The target is a toxin protein from the bacterium Hymenobacter crusticola, and the binder is a nanobody whose residues are numbered sequentially along the chain.

Target sequence: MRMRPEPIAYKLVSGDERRKNRTALSELDIAAADRAKYILRLTAYDYYVGPDPDTFNYPPPGEGPIWVFGTIVKGLEVYIKLQIGAYGAPPVCLSFHVAERTMTYPFRS

Starting nanobody sequence: QVQLVESGGGLVQAGGSLRLSCAASGRTLSSYRVGWFRQAPGKERDIVAAIIPVIGPTYYADSVKGRFTISRDNAKNTVYLQMNSLKPEDTAVYYCNALRVSRGSSGPEDSWGQGTQVTVSS

Folding the sequences together gives this model.
Amino acid sequence: MRMRPEPIAYKLVSGDERRKNRTALSELDIAAADRAKYILRLTAYDYYVGPDPDTFNYPPPGEGPIWVFGTIVKGLEVYIKLQIGAYGAPPVCLSFHVAERTMTYPFRS
Amino acid sequence: QVQLVESGGGLVQAGGSLRLSCAASGRTLSSYRVGWFRQAPGKERDIVAAIIPVIGPTYYADSVKGRFTISRDNAKNTVYLQMNSLKPEDTAVYYCNALRVSRGSSGPEDSWGQGTQVTVSS
């Protein structure tokens, strides 16, 4: 049986984030599978906030620090929260939704 | 949620120096992305400098590199912006911003101070 590894994993962390992520697919008119191409195109210039101090200092087994990025998807600014773990593991997407406030990007000019 | 109070602004002649302070209460700033932003009349609010949480790298806008220094004093729970070699184009309201993310939150903790005026005369 052939198995193709997923480039991005997705994990639900709260009911509020689950709702925002679902609403975002409708607002952006994209399929859930379309999220991966936007996530994989992120660079350090898209950095917004992180790492989180708790996961960075005291990581649960198999988990890495949490970082947040922003990018434009279909003309809307999108908040993308990722947990980035060990080499070889895919990033885990915790949030992908339209930004609810202005995001600031210290590494962009 | 963290509360921020800026201080240290004022009127200074070109070539002079000021040190801005961003004092925090409620939470320690070492876990936050802390940034200084400025807004001149009729312009957008622009990032000036930032210090990244935990690992600590700093960022400076090109217009202030070599003249401004951001630093953190954890004992005083305060972030500073040392501004040297000030120019009239540095005239603006300066704002402190603190951002923090956590695993379970639906969005970042995002706090702003009320701002402090810096005026640089020729």

The structures and outcomes described here are all computed, not measured; they are likely, but unverified, predictions from a structural model.

The first variant carried two changes to the starting design: A to R at position 50, in CDR2, and S to K at position 106, in CDR3. A50 only grazed the target's P106. The binder's S106 hydrogen-bonded to the target's D16 and lay against K20. The variant scored far below the starting design in the prediction, so the starting design stayed the running best. The model could not place the altered complex with confidence, so no new contacts can be read. Arginine is much bulkier than alanine, and a lysine at 106 would sit near the like-charged K20; either may have hurt, but the pair cannot be separated.

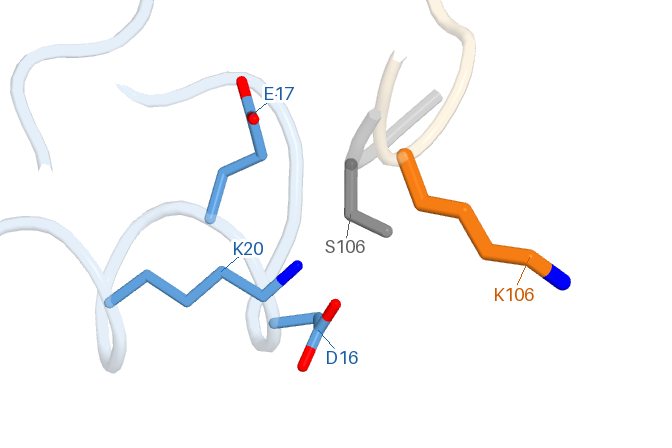
S to K at position 106, with the new side chain in orange laid onto the earlier pose, the old one in gray, and the target's D16, E17 and K20 in blue. Dashes in these pictures mark polar contacts in a single prediction; the text counts only contacts that most of the models share.

The next variant changed S to R at position 102 and S to Q at position 105, both in CDR3. In the starting design each serine used its backbone to hydrogen-bond to the target's K81. This variant came out plainly ahead in the prediction and became the running best. R102 now formed a salt bridge with D54, Q105 kept its backbone bond to K81, and the neighboring R100 lay against P53. The likely gain was the pairing of a positive side chain with a negative one, though the glutamine arrived at the same time.

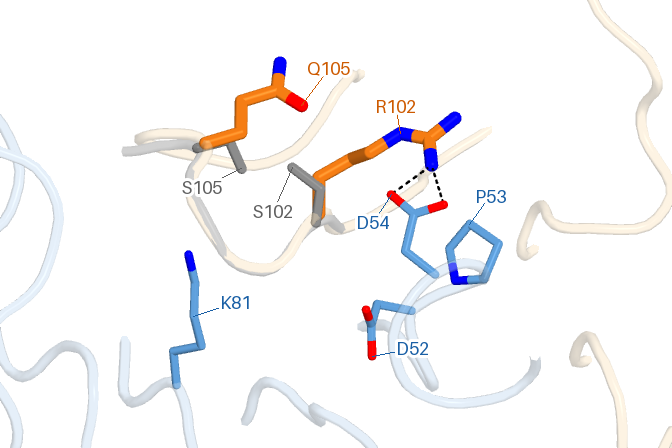
S to R at position 102 and S to Q at position 105, drawn with the target's D52, P53, D54 and K81.

Two more CDR3 changes followed: V to A at position 101 and G to L at position 107. V101 had been in contact with the target's V49, D52 and V68, while G107 had only a slight contact with Y79. The variant ranked higher than the running best, again by a plain margin, and replaced it. A101 made only light contacts, but L107 now rested against E100, R100 formed a salt bridge with D52, and R103 hydrogen-bonded to Q83. The smaller alanine may have left R100 more room, but the model does not show which change mattered more.

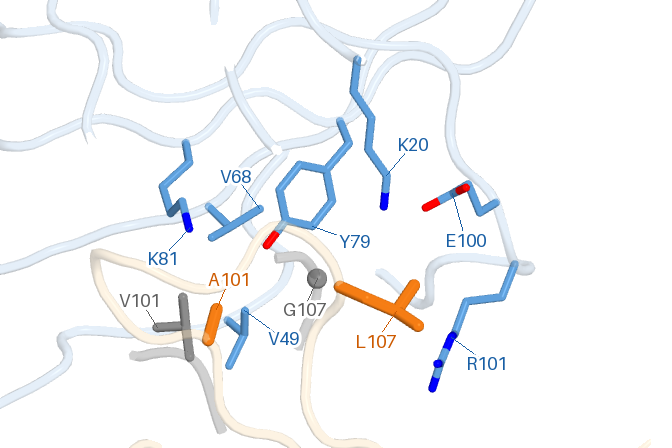
V to A at position 101 and G to L at position 107, near the target's V49, V68, Y79, K81, E100 and R101.

Next came I to G at position 52, in CDR2, with D to E at position 110, in CDR3. I52 sat against the target's Y47 and F107, and D110 formed a salt bridge with R101. In the prediction the variant fell far behind, and the running best was kept. It gave no trustworthy placement on the target. Glycine has no side chain to offer two aromatic residues, which may explain the drop; glutamate keeps the negative charge but is longer, and its share is unknown.

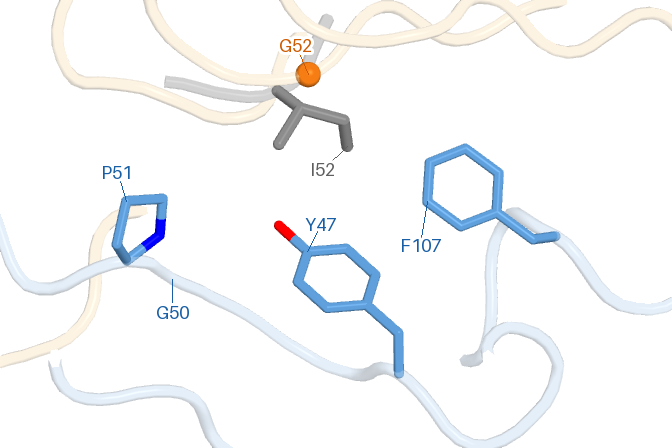
I to G at position 52, beside the target's Y47, G50, P51 and F107.

Another variant changed A to V at position 101 and Q to S at position 105, restoring the starting residues at both. A101 had light contacts with residues including V49 and D52, and Q105 held its backbone bond to K81. The result scored far below the running best, which did not change. V101 lay against V49 and D52, and the backbone of S105 bonded to both Y79 and K81. R103 gained a salt bridge with D52, but R100 lost its own, and L99 no longer rested against V49. Valine's extra bulk may have disturbed these neighbors, yet with contacts both won and lost, the size of the drop is not fully explained.

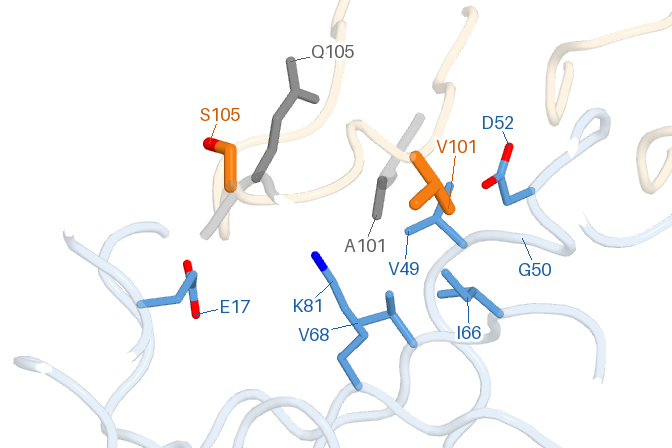
A to V at position 101 and Q to S at position 105, with the target's V49, D52, V68 and K81 among the residues drawn.

Position 52 was changed again, this time I to Y, together with S to A at position 106. I52 still touched Y47 and F107, while S106 hydrogen-bonded to D16 and K20 and also lay against E17. The variant ranked far lower in the prediction and was not carried forward. Its position on the target could not be modelled reliably. Alanine's side chain cannot hydrogen-bond, and tyrosine is larger than isoleucine, so either change could have contributed.

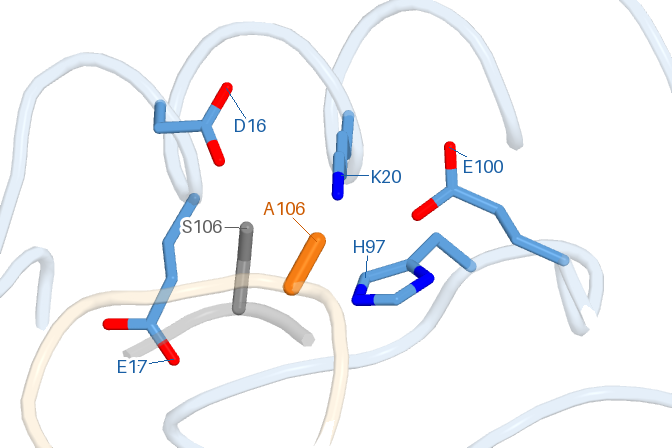
S to A at position 106, laid onto the earlier pose near the target's D16, E17, K20, H97 and E100.

The following variant paired G to L at position 104 with D to Y at position 110. G104 brushed the target's V13, S14 and E17, and D110 held its salt bridge with R101. It came out far behind in the prediction, leaving the running best in place. Again the model settled on no dependable arrangement. Tyrosine lacks the negative charge that had paired with R101, a plausible cause, though the bulkier leucine at 104 was never tested apart from it.

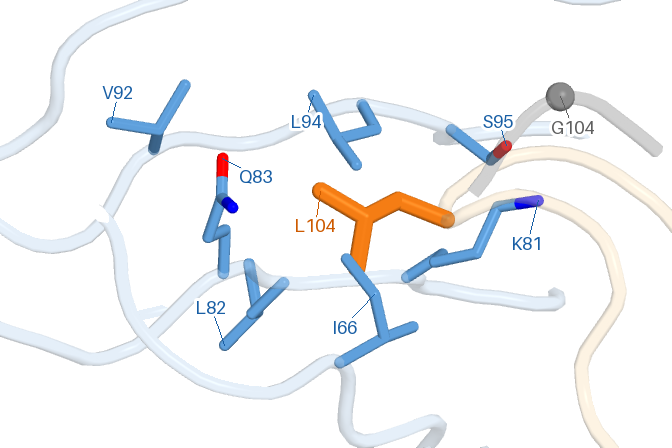
G to L at position 104, laid onto the earlier pose, with the target's I66, K81, Q83 and L94 among the residues drawn.

S to K at position 106 returned, now combined with L to P at position 107. S106 was still bonded to D16 and K20, and L107 rested against E100. The variant scored far below the running best, which stood. No reliable complex emerged. Lysine brings positive charge close to K20, and although D16 and E17 are also nearby, that repulsion may have counted; proline, being rigid, may have mattered as well.

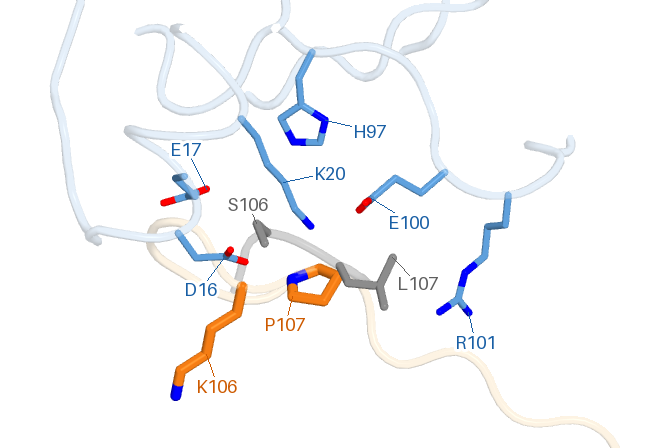
S to K at position 106 and L to P at position 107, laid onto the earlier pose near the target's D16, E17, K20, E100 and R101.

Two hydrophobic swaps were then made in CDR3: L to I at position 99 and L to F at position 107. L99 lay against Y48 and V49, and L107 against E100. In the prediction this variant ranked far lower, so the running best stayed. I99 touched the same two residues, whereas F107 moved to R101. R102 paired with D54, but R100 lost its salt bridge with D52. Since one ionic contact appeared as another vanished, the contacts do not clearly account for so large a fall.

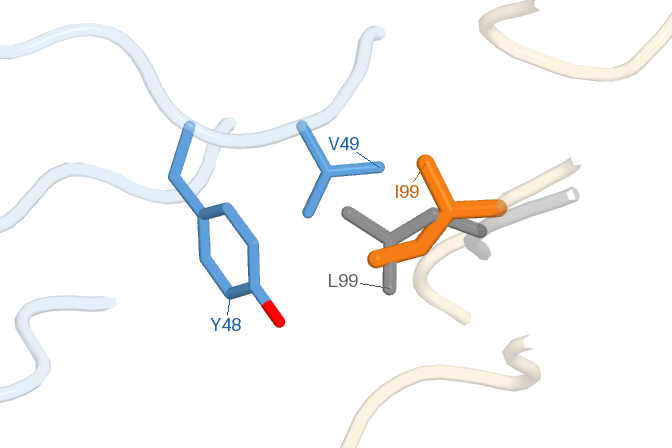
L to I at position 99, against the target's Y48 and V49.

The next pair was P to K at position 57, in CDR2, and G to N at position 104. P57 had no steady contact with the target, and G104 only brushed V13, S14 and E17. The variant came out plainly ahead and became the running best. K57 lay along F107, N104 made slight contacts with V13, S14 and K81, and R102 formed a salt bridge with D54. Lysine's long hydrocarbon chain may suit the phenylalanine, but the two changes were not separated.

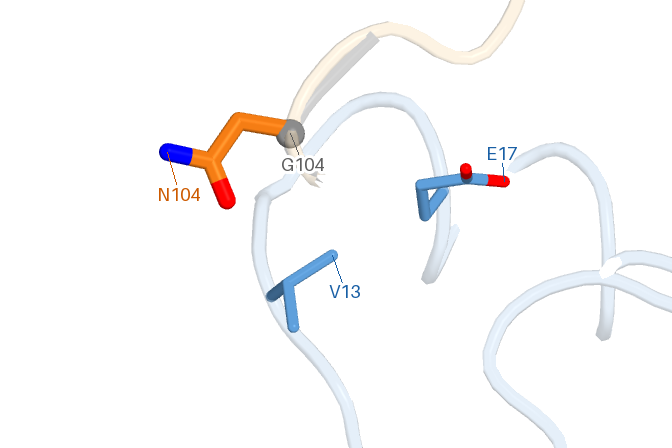
G to N at position 104, near the target's V13 and E17.

R to Y at position 33, in CDR1, came with P to S at position 108, in CDR3. R33 touched Y47, V49 and P106, and its side chain hydrogen-bonded to the backbone of Y48 and T104 and to T104 itself. P108 lay against Y48 and Y79, with a backbone bond to R101. The variant scored far below the running best in the prediction and was dropped. The model had no confidence in where it sat. Tyrosine has neither arginine's charge nor as many hydrogen-bonding groups, a probable part of the loss, but serine also gave up proline's nonpolar surface.

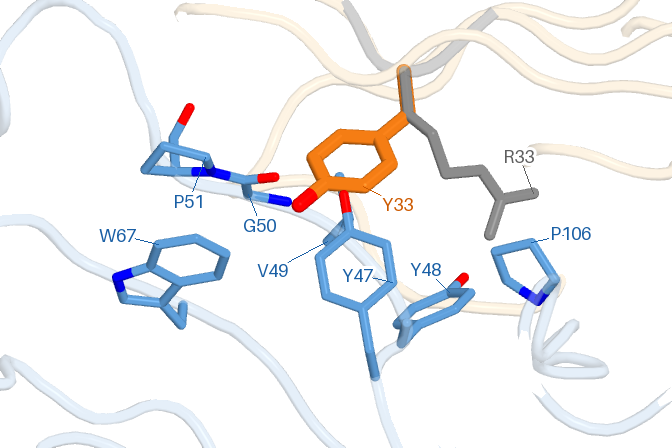
R to Y at position 33, laid onto the earlier pose near the target's Y47, Y48, V49 and P106.

A further variant took N back to G at position 104 and changed L to M at position 107. N104 had its slight contacts with V13, S14 and K81, and L107 now lay against both E100 and R101. The variant ranked below the running best, by a plain rather than a large margin, and was set aside. G104 still brushed V13 and S14, while M107 kept E100 but lost R101. That lost contact may be part of the reason, with the return to glycine an equal candidate.

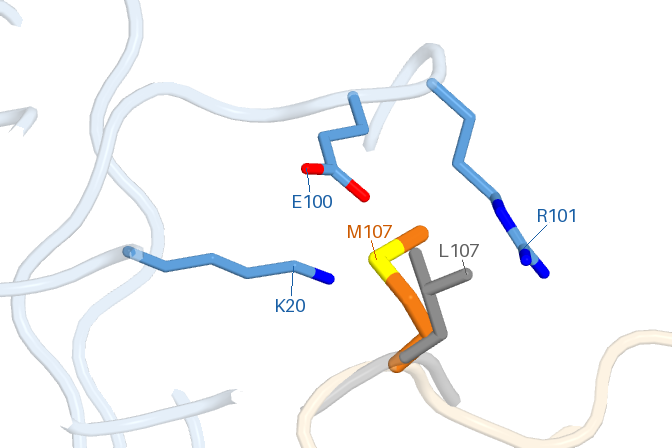
L to M at position 107, near the target's K20, E100 and R101.

The same margin of change was then tested at two other sites: R to K at position 33 and L to I at position 99. R33 had the contacts and hydrogen bonds already described, and L99 lay against Y48 and V49. The variant came out plainly behind in the prediction, so the running best was retained. K33 kept the hydrogen bonds to Y48 and T104 but no longer touched P106, and I99 kept both its neighbors. Lysine has fewer hydrogen-bonding groups than arginine, which may matter, though contacts so similar explain little.

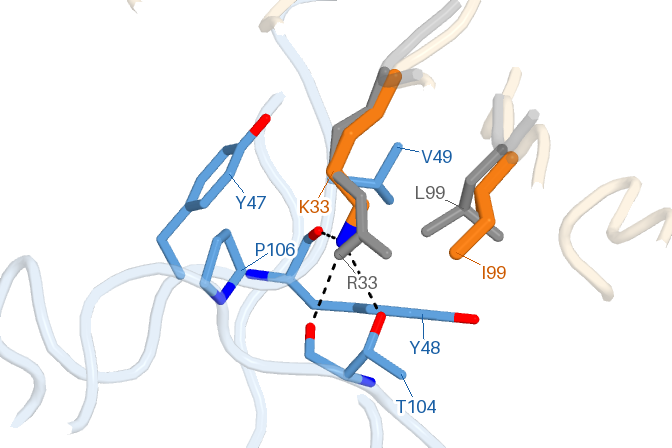
R to K at position 33 and L to I at position 99, among the target's Y47, Y48, V49, T104 and P106.

L to K at position 99 was joined by D to E at position 110. L99 still rested on Y48 and V49, while D110 by this stage had only a light contact with Y48 and R101. The variant fell far below the running best, which was kept. Its complex could not be modelled with confidence. A charged lysine is a poor replacement for leucine beside valine and tyrosine, the likelier problem on chemical grounds, but the glutamate was not tested alone.

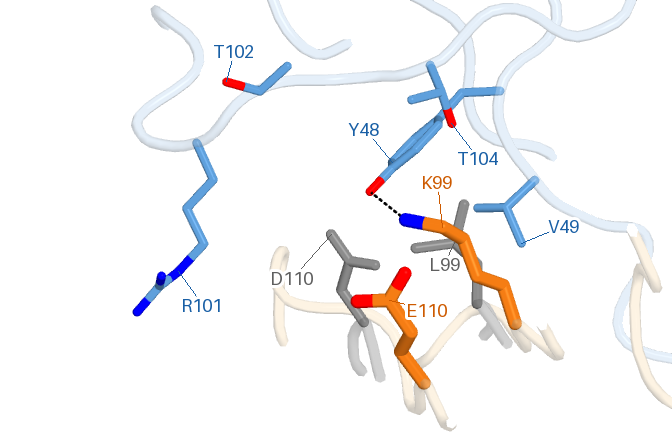
L to K at position 99 and D to E at position 110, near the target's Y48, V49, R101 and T104.

Phenylalanine was next placed at two positions, R to F at position 100 and D to F at position 110. R100 formed salt bridges with D52 and D54; D110 lightly touched Y48 and R101. The prediction put this variant far behind, and it was not adopted. No credible pose was found. Phenylalanine has no charge with which to answer the two aspartates, a reasonable explanation that still leaves the part played by position 110 open.

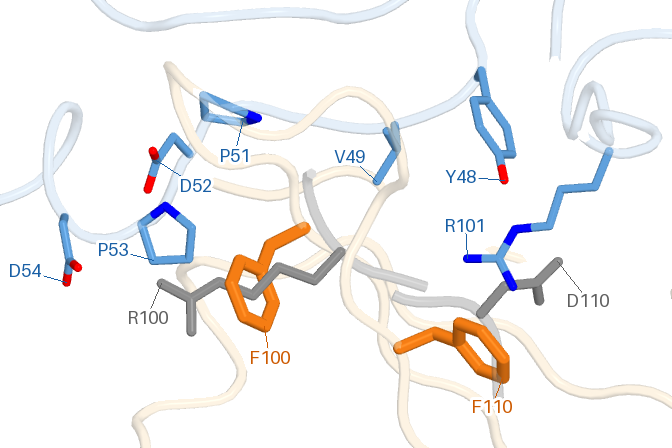
R to F at position 100 and D to F at position 110, with the target's Y48, D52, D54 and R101 among the residues drawn.

S to G at position 106 was combined with L to F at position 107. S106 hydrogen-bonded to D16 and K20 and lay against E17, and L107 touched E100 and R101. The variant ranked far below the running best, which again stood. G106 kept only a backbone bond to E17, F107 touched R101 alone, and the salt bridge between R102 and D54 was gone. Glycine has no side chain with which to replace serine's hydrogen bonds, which probably contributed.

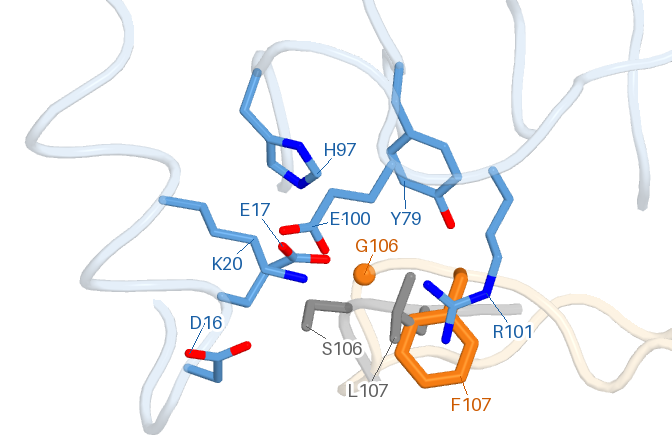
S to G at position 106 and L to F at position 107, near the target's D16, E17, K20, E100 and R101.

The best design overall was therefore the one carrying K57, A101, R102, N104, Q105 and L107, which ranked far above the starting design in the prediction.

Final nanobody sequence: QVQLVESGGGLVQAGGSLRLSCAASGRTLSSYRVGWFRQAPGKERDIVAAIIPVIGKTYYADSVKGRFTISRDNAKNTVYLQMNSLKPEDTAVYYCNALRARRNQSLPEDSWGQGTQVTVSS

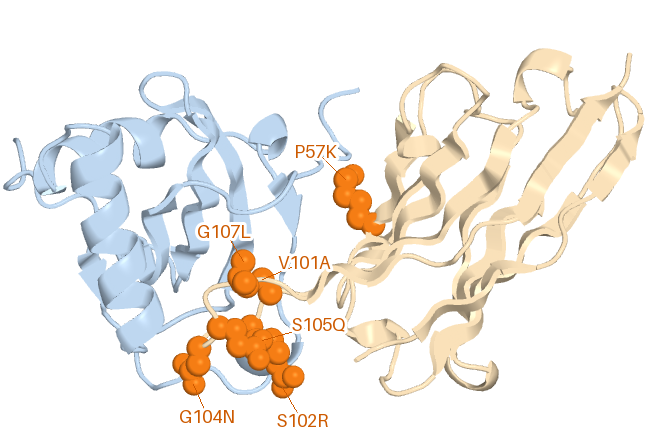
The whole final complex, with the target in pale blue, the binder in pale orange, and the side chains that differ from the start as orange spheres.

What the predictions favor on this target is a binder that matches two kinds of surface. The acidic patch at D52 and D54 calls for positive side chains, supplied by R100 and R102. The patch around Y47, Y48, V49 and F107 calls for hydrophobic ones: isoleucine at 52, where glycine and tyrosine both failed, and leucine at 99, where isoleucine and lysine both fell behind. Arginine is favored at 33, where it combines nonpolar contact with hydrogen bonds; lysine ranked lower and tyrosine much lower.

Position 106 favors a small side chain that can hydrogen-bond to D16 and K20, since lysine, alanine and glycine all fell far behind serine. At 107 leucine was the best choice seen, ahead of proline, phenylalanine and methionine. Alanine did better than valine at 101, and aspartate was preferred at 110, although its contacts in the final design are too slight to say why. K57 and N104 came in together, so their separate worth is unknown.

The things to avoid are charge against the Y48 and V49 surface, loss of the positive charge facing D52 and D54, and loss of the serine at 106. Every variant carried two changes, so each of these lessons is a lean in the evidence, not a proof, and single changes would be the way to test them.